The target is a TubC N-terminal docking domain-containing protein from Comamonadaceae.

Target sequence: MTPESILELLWAQGFTVCLVERYRLAVSPASTLQDSQRELLRANKAAIVAALREADSIIADLLKAAMLACDHHGDNPAAREAMCADCLATPPHLRADLLAHFKQTYRGQA

Starting nanobody, numbered sequentially along the chain: QVQLVESGGGLVQAGGSLRLSCAASGSISSNNYMGWYRQAPGKQRELVAAIDDDDLEIYADSVKGRFTLSRDNAKNTVYLQMNSLKPEDTAVYYCNVKDGGDYWGQGTQVTVSS

Modelled complex:
């Protein structure tokens, strides 16, 4: 089971999973979290931490790529703000795909 | 045979901060879980925040972003930093340790005045 599929599963069940101080996981809400879900997080902690670190590390790159896309389309300030909000609202496990999309669509060859 | 000593409760104005501490005496087994529950008047006890021995943190939605849990493994102590307190946070806060056993503190009153 990949860390991305675990994050997708928990997100679909209404949970938010995030990093604390680069090494720890935090999950909410507590009221609906079952023992099996906690054990899934514990059993896969290292992989989930690595995936969330990767998702955090690409936020700046994601926003930069999104602004280049806005430059290409000539977007006004309001459209740029909406794009930033959409990028930040992207669940951690989906950010790399979104970044790859922007890079492939709007950047020159690396 | 774990005993829990809580401290840090009290009266505070809305928007203020408190820091709760819970020190566990005795041996706590591996694969343990320490945290805080609260019970407001007329409500059921609810899990506020918890952390396991592998540092997985769990928060109630109503407190995430405002409360921060931390743990000092050398002292077997858990801390709850409570910021931006609201009248709705008024409750008795209970320290809890789970390690195969299930241990509870005596409770400490937190009162947030408007």

All structures and changes in binding described here come from computation, and none has been confirmed by measurement.

Given the binder swaps Asn31Arg and Leu56Glu together, the model expects greatly diminished binding. In the starting design, Asn31 in CDR1 hydrogen-bonds to target Arg42, and Leu56 in CDR2 rests against target Leu25 and Leu41. The variant has no reliable pose. Putting a positive charge near an arginine and a carboxylate among leucines could each be costly, but their effects cannot be separated. The starting design remains the incumbent.

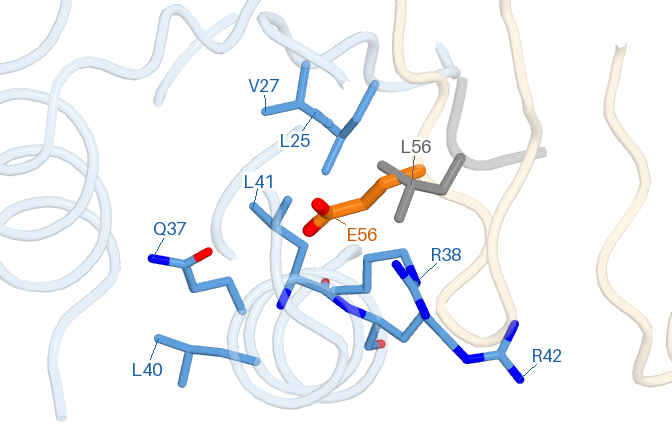
Leu56Glu laid onto the earlier pose near target Leu25, Leu41 and Arg42, with the old side chain gray, the new one orange and target residues blue. Each close-up shows one of several predicted models, with close polar atoms joined by dashes; a bond that most other predictions lack is treated as absent in the text.

Tyr59Thr, in the binder's CDR2, is predicted to place far below the incumbent. Tyr59 lies against target Ala26 and makes backbone-to-backbone hydrogen bonds with Val27 and Ala30. With threonine, the model cannot settle on a pose. Threonine has the same backbone groups, so the ring probably helps hold this segment against the target. Tyr59 stays.

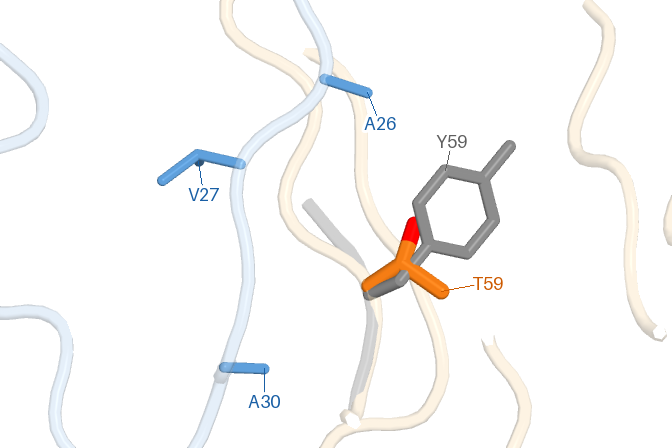
Tyr59Thr laid onto the earlier pose, with target Ala26, Val27 and Ala30.

The modeled complex suggests that Asp55Glu leaves binding about unchanged. Both acids lean on target Arg24 from CDR2. Elsewhere, binder Asn31 shifts its hydrogen bond from target Arg42 to Arg38, and binder Asp54 loses its salt bridge to target Lys45. The extra methylene brings no apparent benefit, and the incumbent stands.

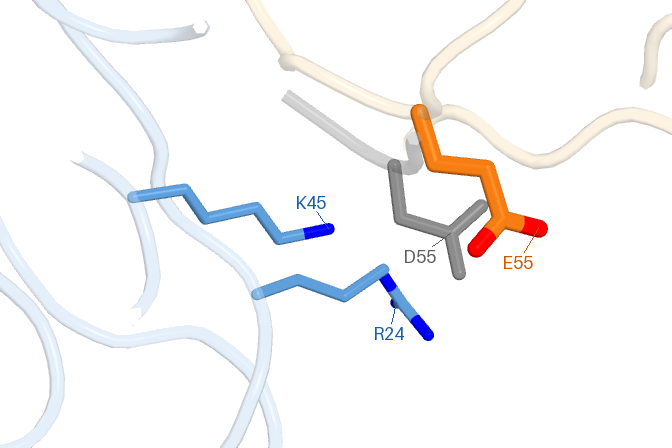
Asp55Glu with target Arg24 and Lys45.

I'd call Glu57Leu a large win for predicted binding. In CDR2, Glu57 contacts target Val20 and Ala26, forms a salt bridge with Arg24, and pairs its backbone with Leu25 and Val27. Leucine keeps the pairing and both nonpolar contacts, and now packs against Arg24. Binder Asp55 takes over the salt bridge, while framework Leu69 gains a backbone hydrogen bond to the same arginine.

The likely lesson is that this face of the target strand suits a hydrocarbon side chain, with a neighbor able to handle the charge. This variant becomes the incumbent.

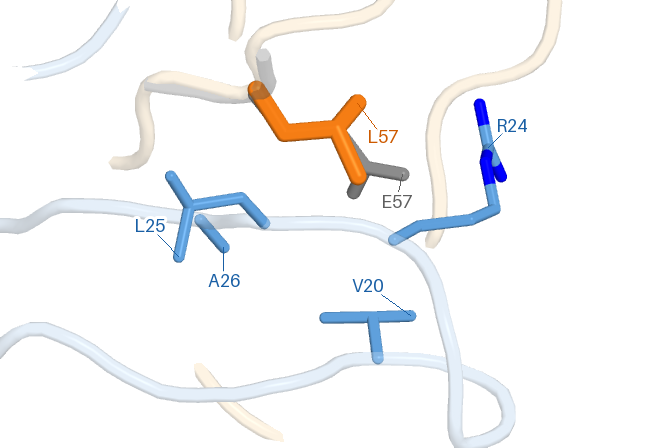
Glu57Leu with target Val20, Arg24, Leu25 and Ala26.

With Leu57Met in the binder, the model expects binding to fall sharply. Methionine touches the same target residues, Val20, Arg24 and Ala26, and keeps the backbone pairing, so the contacts do not explain the drop. Its flexible, unbranched chain may fit less snugly. Leu57 is retained.

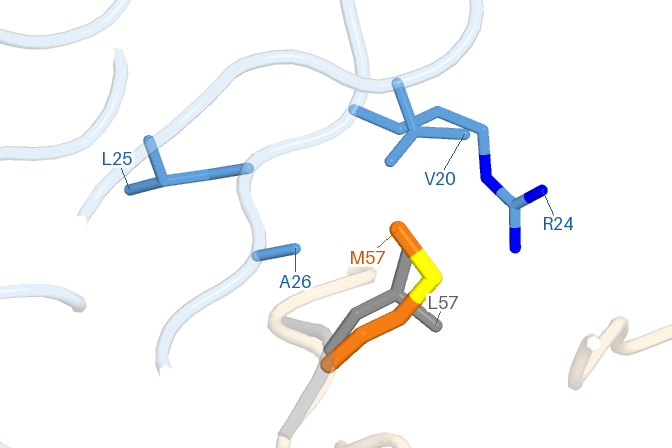
Leu57Met with target Val20, Arg24, Leu25 and Ala26.

The prediction for Ile58Val puts it below the incumbent. Binder Ile58, also in CDR2, reaches target Val27, Ala30 and Leu33, whereas valine reaches only Ala30. Binder Lys64 gains a hydrogen bond to target Thr16, but binder Leu69 loses its bond to target Arg24. It is unclear which of these changes matters, and the swap is dropped.

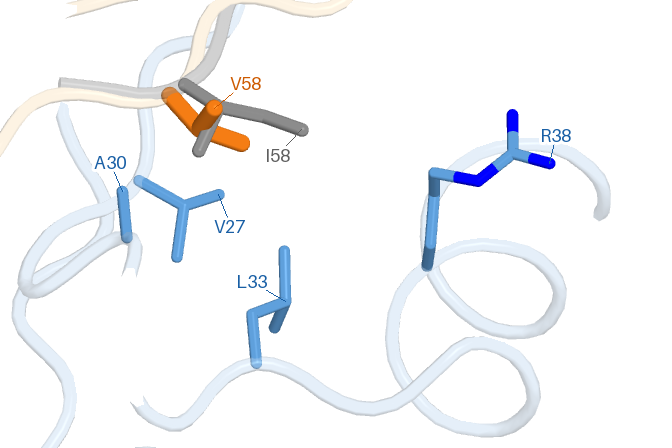
Ile58Val with target Val27, Ala30, Leu33 and Arg38.

In the modeled complex, the CDR2 pair Asp52Thr and Asp53Tyr tightens binding. Both aspartates form salt bridges with target Arg42 in the incumbent. Thr52 instead packs against that arginine, and Tyr53 only grazes it. Binder Asp54 picks up a salt bridge to Arg42, binder Leu56 gains contact with it, and binder Asp55 adds a backbone hydrogen bond to target Lys45.

One acidic partner plus packing may serve Arg42 better than a crowded run of carboxylates. Neither swap can take the credit alone, and both enter the new incumbent.

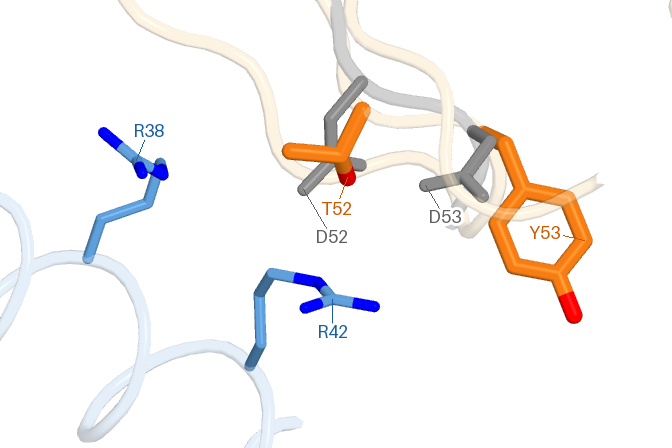
Asp52Thr and Asp53Tyr with target Arg38 and Arg42.

I'd rate Leu57Ile a heavy loss for predicted binding. Binder Leu57 covers target Val20, Arg24 and Ala26, yet its isomer yields no dependable pose. Isoleucine branches one carbon closer to the backbone, which may spoil the fit beside the paired strand. Hydrophobicity alone seems insufficient here, and leucine stays.

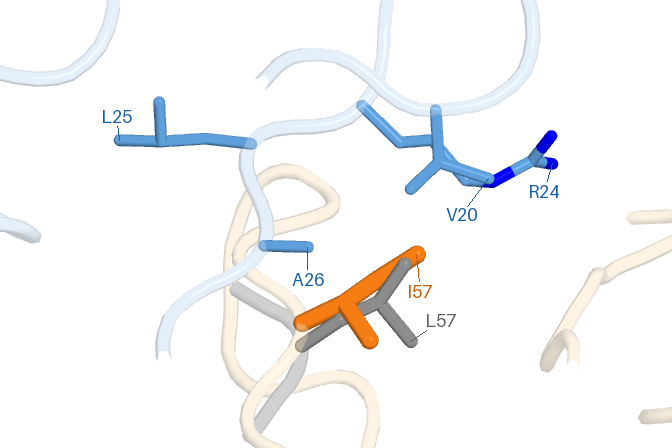
Leu57Ile with target Val20, Arg24, Leu25 and Ala26.

Given Tyr33Arg in CDR1, expected binding is much diminished. Binder Tyr33 lies against target Arg38, and the swap replaces that contact with two positive charges close together. Repulsion is the likely cause. The backbone hydrogen bonds from binder Asp55 to target Lys45 and from binder Leu69 to target Arg24 also disappear, despite new packing by binder residues 54 and 55. The incumbent is kept.

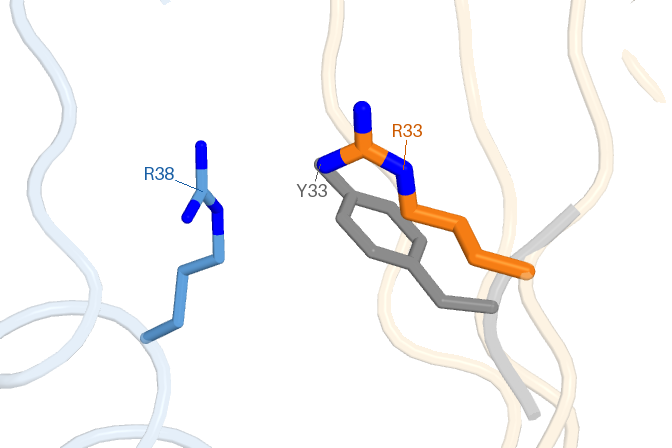
Tyr33Arg with target Arg38.

Ile58Ala is computed to rank above the incumbent. Here binder Ile58 touches target Val27, Ala30, Leu33 and Arg38, while alanine touches only Ala30. Binder Thr52 gains contact with target Arg38, and binder Leu57 loses contact with target Val20.

A smaller side chain may let the loop settle around Arg38. Still, valine also shrinks this position and fares worse, albeit before the swaps at 52 and 53, so neither size nor contacts fully explain the gain. Ala58 joins the incumbent.

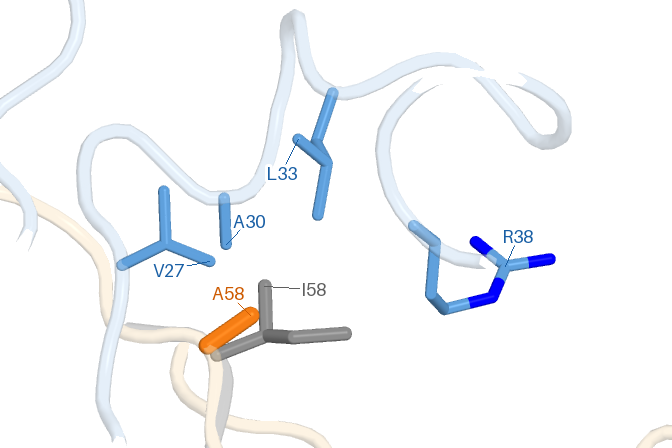
Ile58Ala with target Val27, Ala30, Leu33 and Arg38.

Modeling suggests that Tyr33Lys greatly loosens binding. Like tyrosine, the binder's lysine packs against target Arg38, and binder Leu57 even regains contact with target Val20. However, lysine brings a positive charge up to Arg38, just as arginine does. Two similar results from different cations strengthen the case for repulsion. Tyr33 stays.

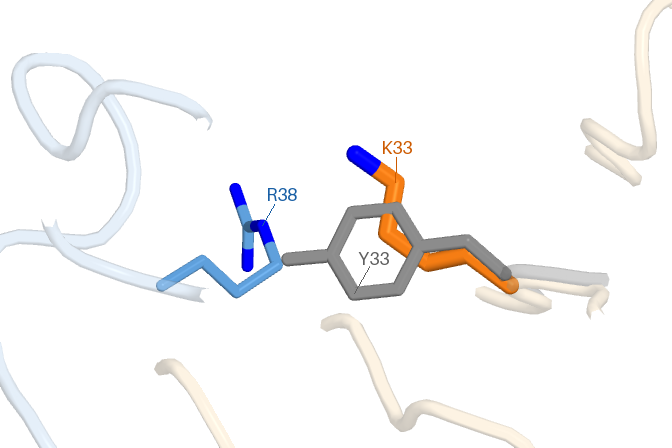
Tyr33Lys with target Arg38.

I'd count Ile51Val with Ala58Tyr as a loss in predicted binding. Binder position 51 in CDR2 only brushes target Arg24 with either residue. Tyr58 keeps the contact with target Ala30 and extends to Leu33 and Arg38, while binder Tyr33, Thr52 and Leu56 all lose contact with Arg38. Binder Asp55 gains packing against target Arg24. The new ring may displace better partners of Arg38, though the valine could contribute too. Neither swap is kept.

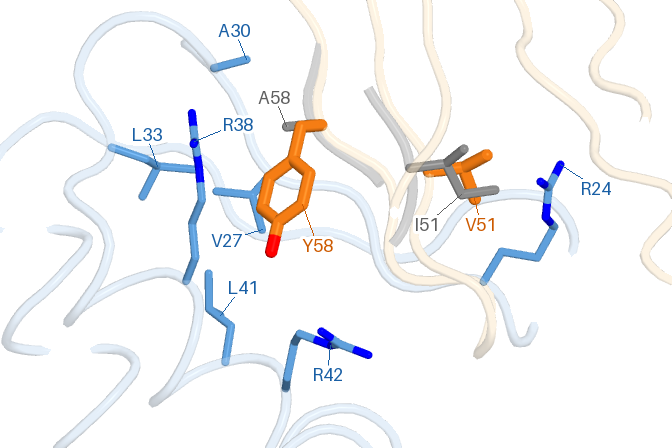
Ala58Tyr and Ile51Val with target Arg24, Ala30, Leu33 and Arg38.

Given Leu57Tyr and Tyr59Phe, the model expects much weaker binding. In the incumbent, both binder residues sit against target Ala26 and supply the backbone bonds to Leu25, Val27 and Ala30. The variant cannot be placed reliably. A bulky ring at 57 is a plausible culprit, given that position's sensitivity, but losing the hydroxyl at 59 is never tested alone. The incumbent holds.

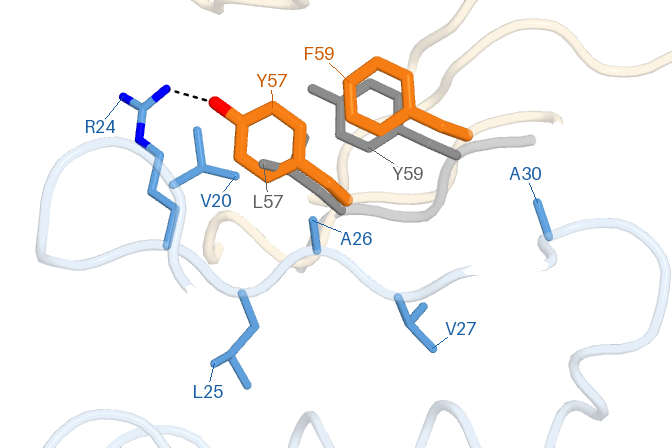
Leu57Tyr and Tyr59Phe with target Arg24, Leu25, Ala26, Val27 and Ala30.

Asp55Met with Leu57Phe is predicted to land far below the incumbent. Binder Asp55 and Leu57 share target Arg24, one through a salt bridge and the other through packing. The variant removes the acid, enlarges the hydrophobic side chain and has no trustworthy pose. Either change could be responsible, and both are discarded.

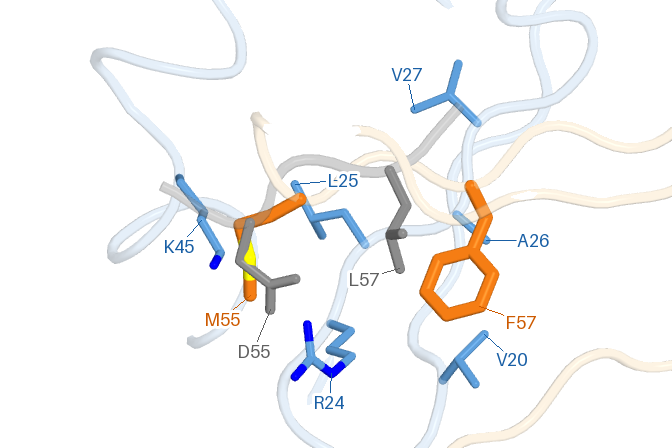
Leu57Phe and Asp55Met with target Val20, Arg24, Ala26 and Lys45.

The modeling indicates that Tyr33Ser with Tyr59Arg loosens binding severely. The binder gives up the rings that contact target Arg38 and Ala26, respectively, and no convincing pose remains. Serine offers little packing surface, and arginine adds charge at a nonpolar contact. The result is consistent with the earlier single swaps at these positions, though it isolates neither. Both tyrosines stay.

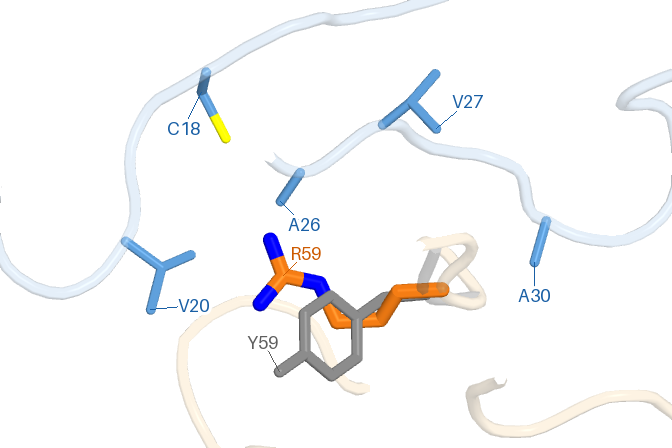
Tyr59Arg laid onto the earlier pose, with target Val20, Ala26, Val27 and Ala30.

I'd call Leu57Glu with Ala58Ser a large setback for predicted binding. The binder's nonpolar contacts, Leu57 with target Arg24 and Ala26 and Ala58 with target Ala30, are handed to polar residues, and the pose becomes uncertain. Reversing the earlier gain at 57 probably costs something. However, the starting design docks with Glu57, so serine or the intervening swaps may also matter. The incumbent is unchanged.

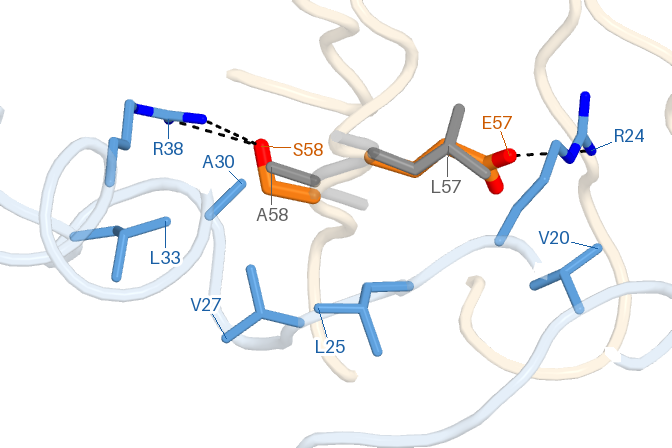
Leu57Glu and Ala58Ser with target Val20, Arg24, Val27 and Ala30.

The best design overall carries Asp52Thr, Asp53Tyr, Glu57Leu and Ile58Ala. It is predicted to bind far better than the starting nanobody, and its interface is modeled with confidence.

Final sequence: QVQLVESGGGLVQAGGSLRLSCAASGSISSNNYMGWYRQAPGKQRELVAAITYDDLLAYADSVKGRFTLSRDNAKNTVYLQMNSLKPEDTAVYYCNVKDGGDYWGQGTQVTVSS

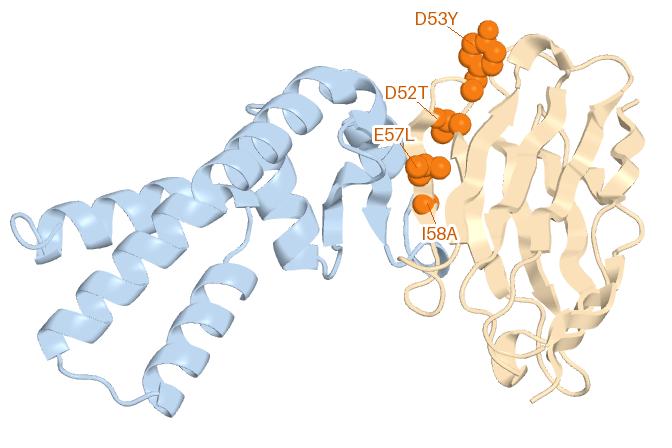
The final complex, with the target pale blue, the binder pale orange and side chains that differ from the start as orange spheres.

The predictions favor a binder whose CDR2 pairs its backbone with target Leu25, Val27 and Ala30 through positions 57 and 59. Leucine is the preferred side chain at 57, where even methionine and isoleucine fare badly, and tyrosine is best kept at 59. Between them, alanine is the best residue tried at 58, although smaller is not always better. Binder Leu56 supplies nonpolar packing against target Leu25, Arg38, Leu41 and Arg42.

Around the target's basic residues, the models favor a mix of packing and selected acids. Binder Asp55 pairs with Arg24, and Asp54 with Arg42, while neutral Thr52 and Tyr53 together outperform the original aspartates. Binder Tyr33 covers Arg38. The framework adds contacts that no swap tests directly: Leu47 with target Ala30, Asp61 with Ser28 and Pro29, Lys64 with Ser28, and Leu69 with Arg24.

The clearest things to avoid, by these predictions, are a positive charge at binder position 33, replacing Leu57, and shrinking Tyr59 to threonine. Aromatic rings at 57 or 58 and an acid at 56 also look unfavorable, though that evidence comes only from paired swaps.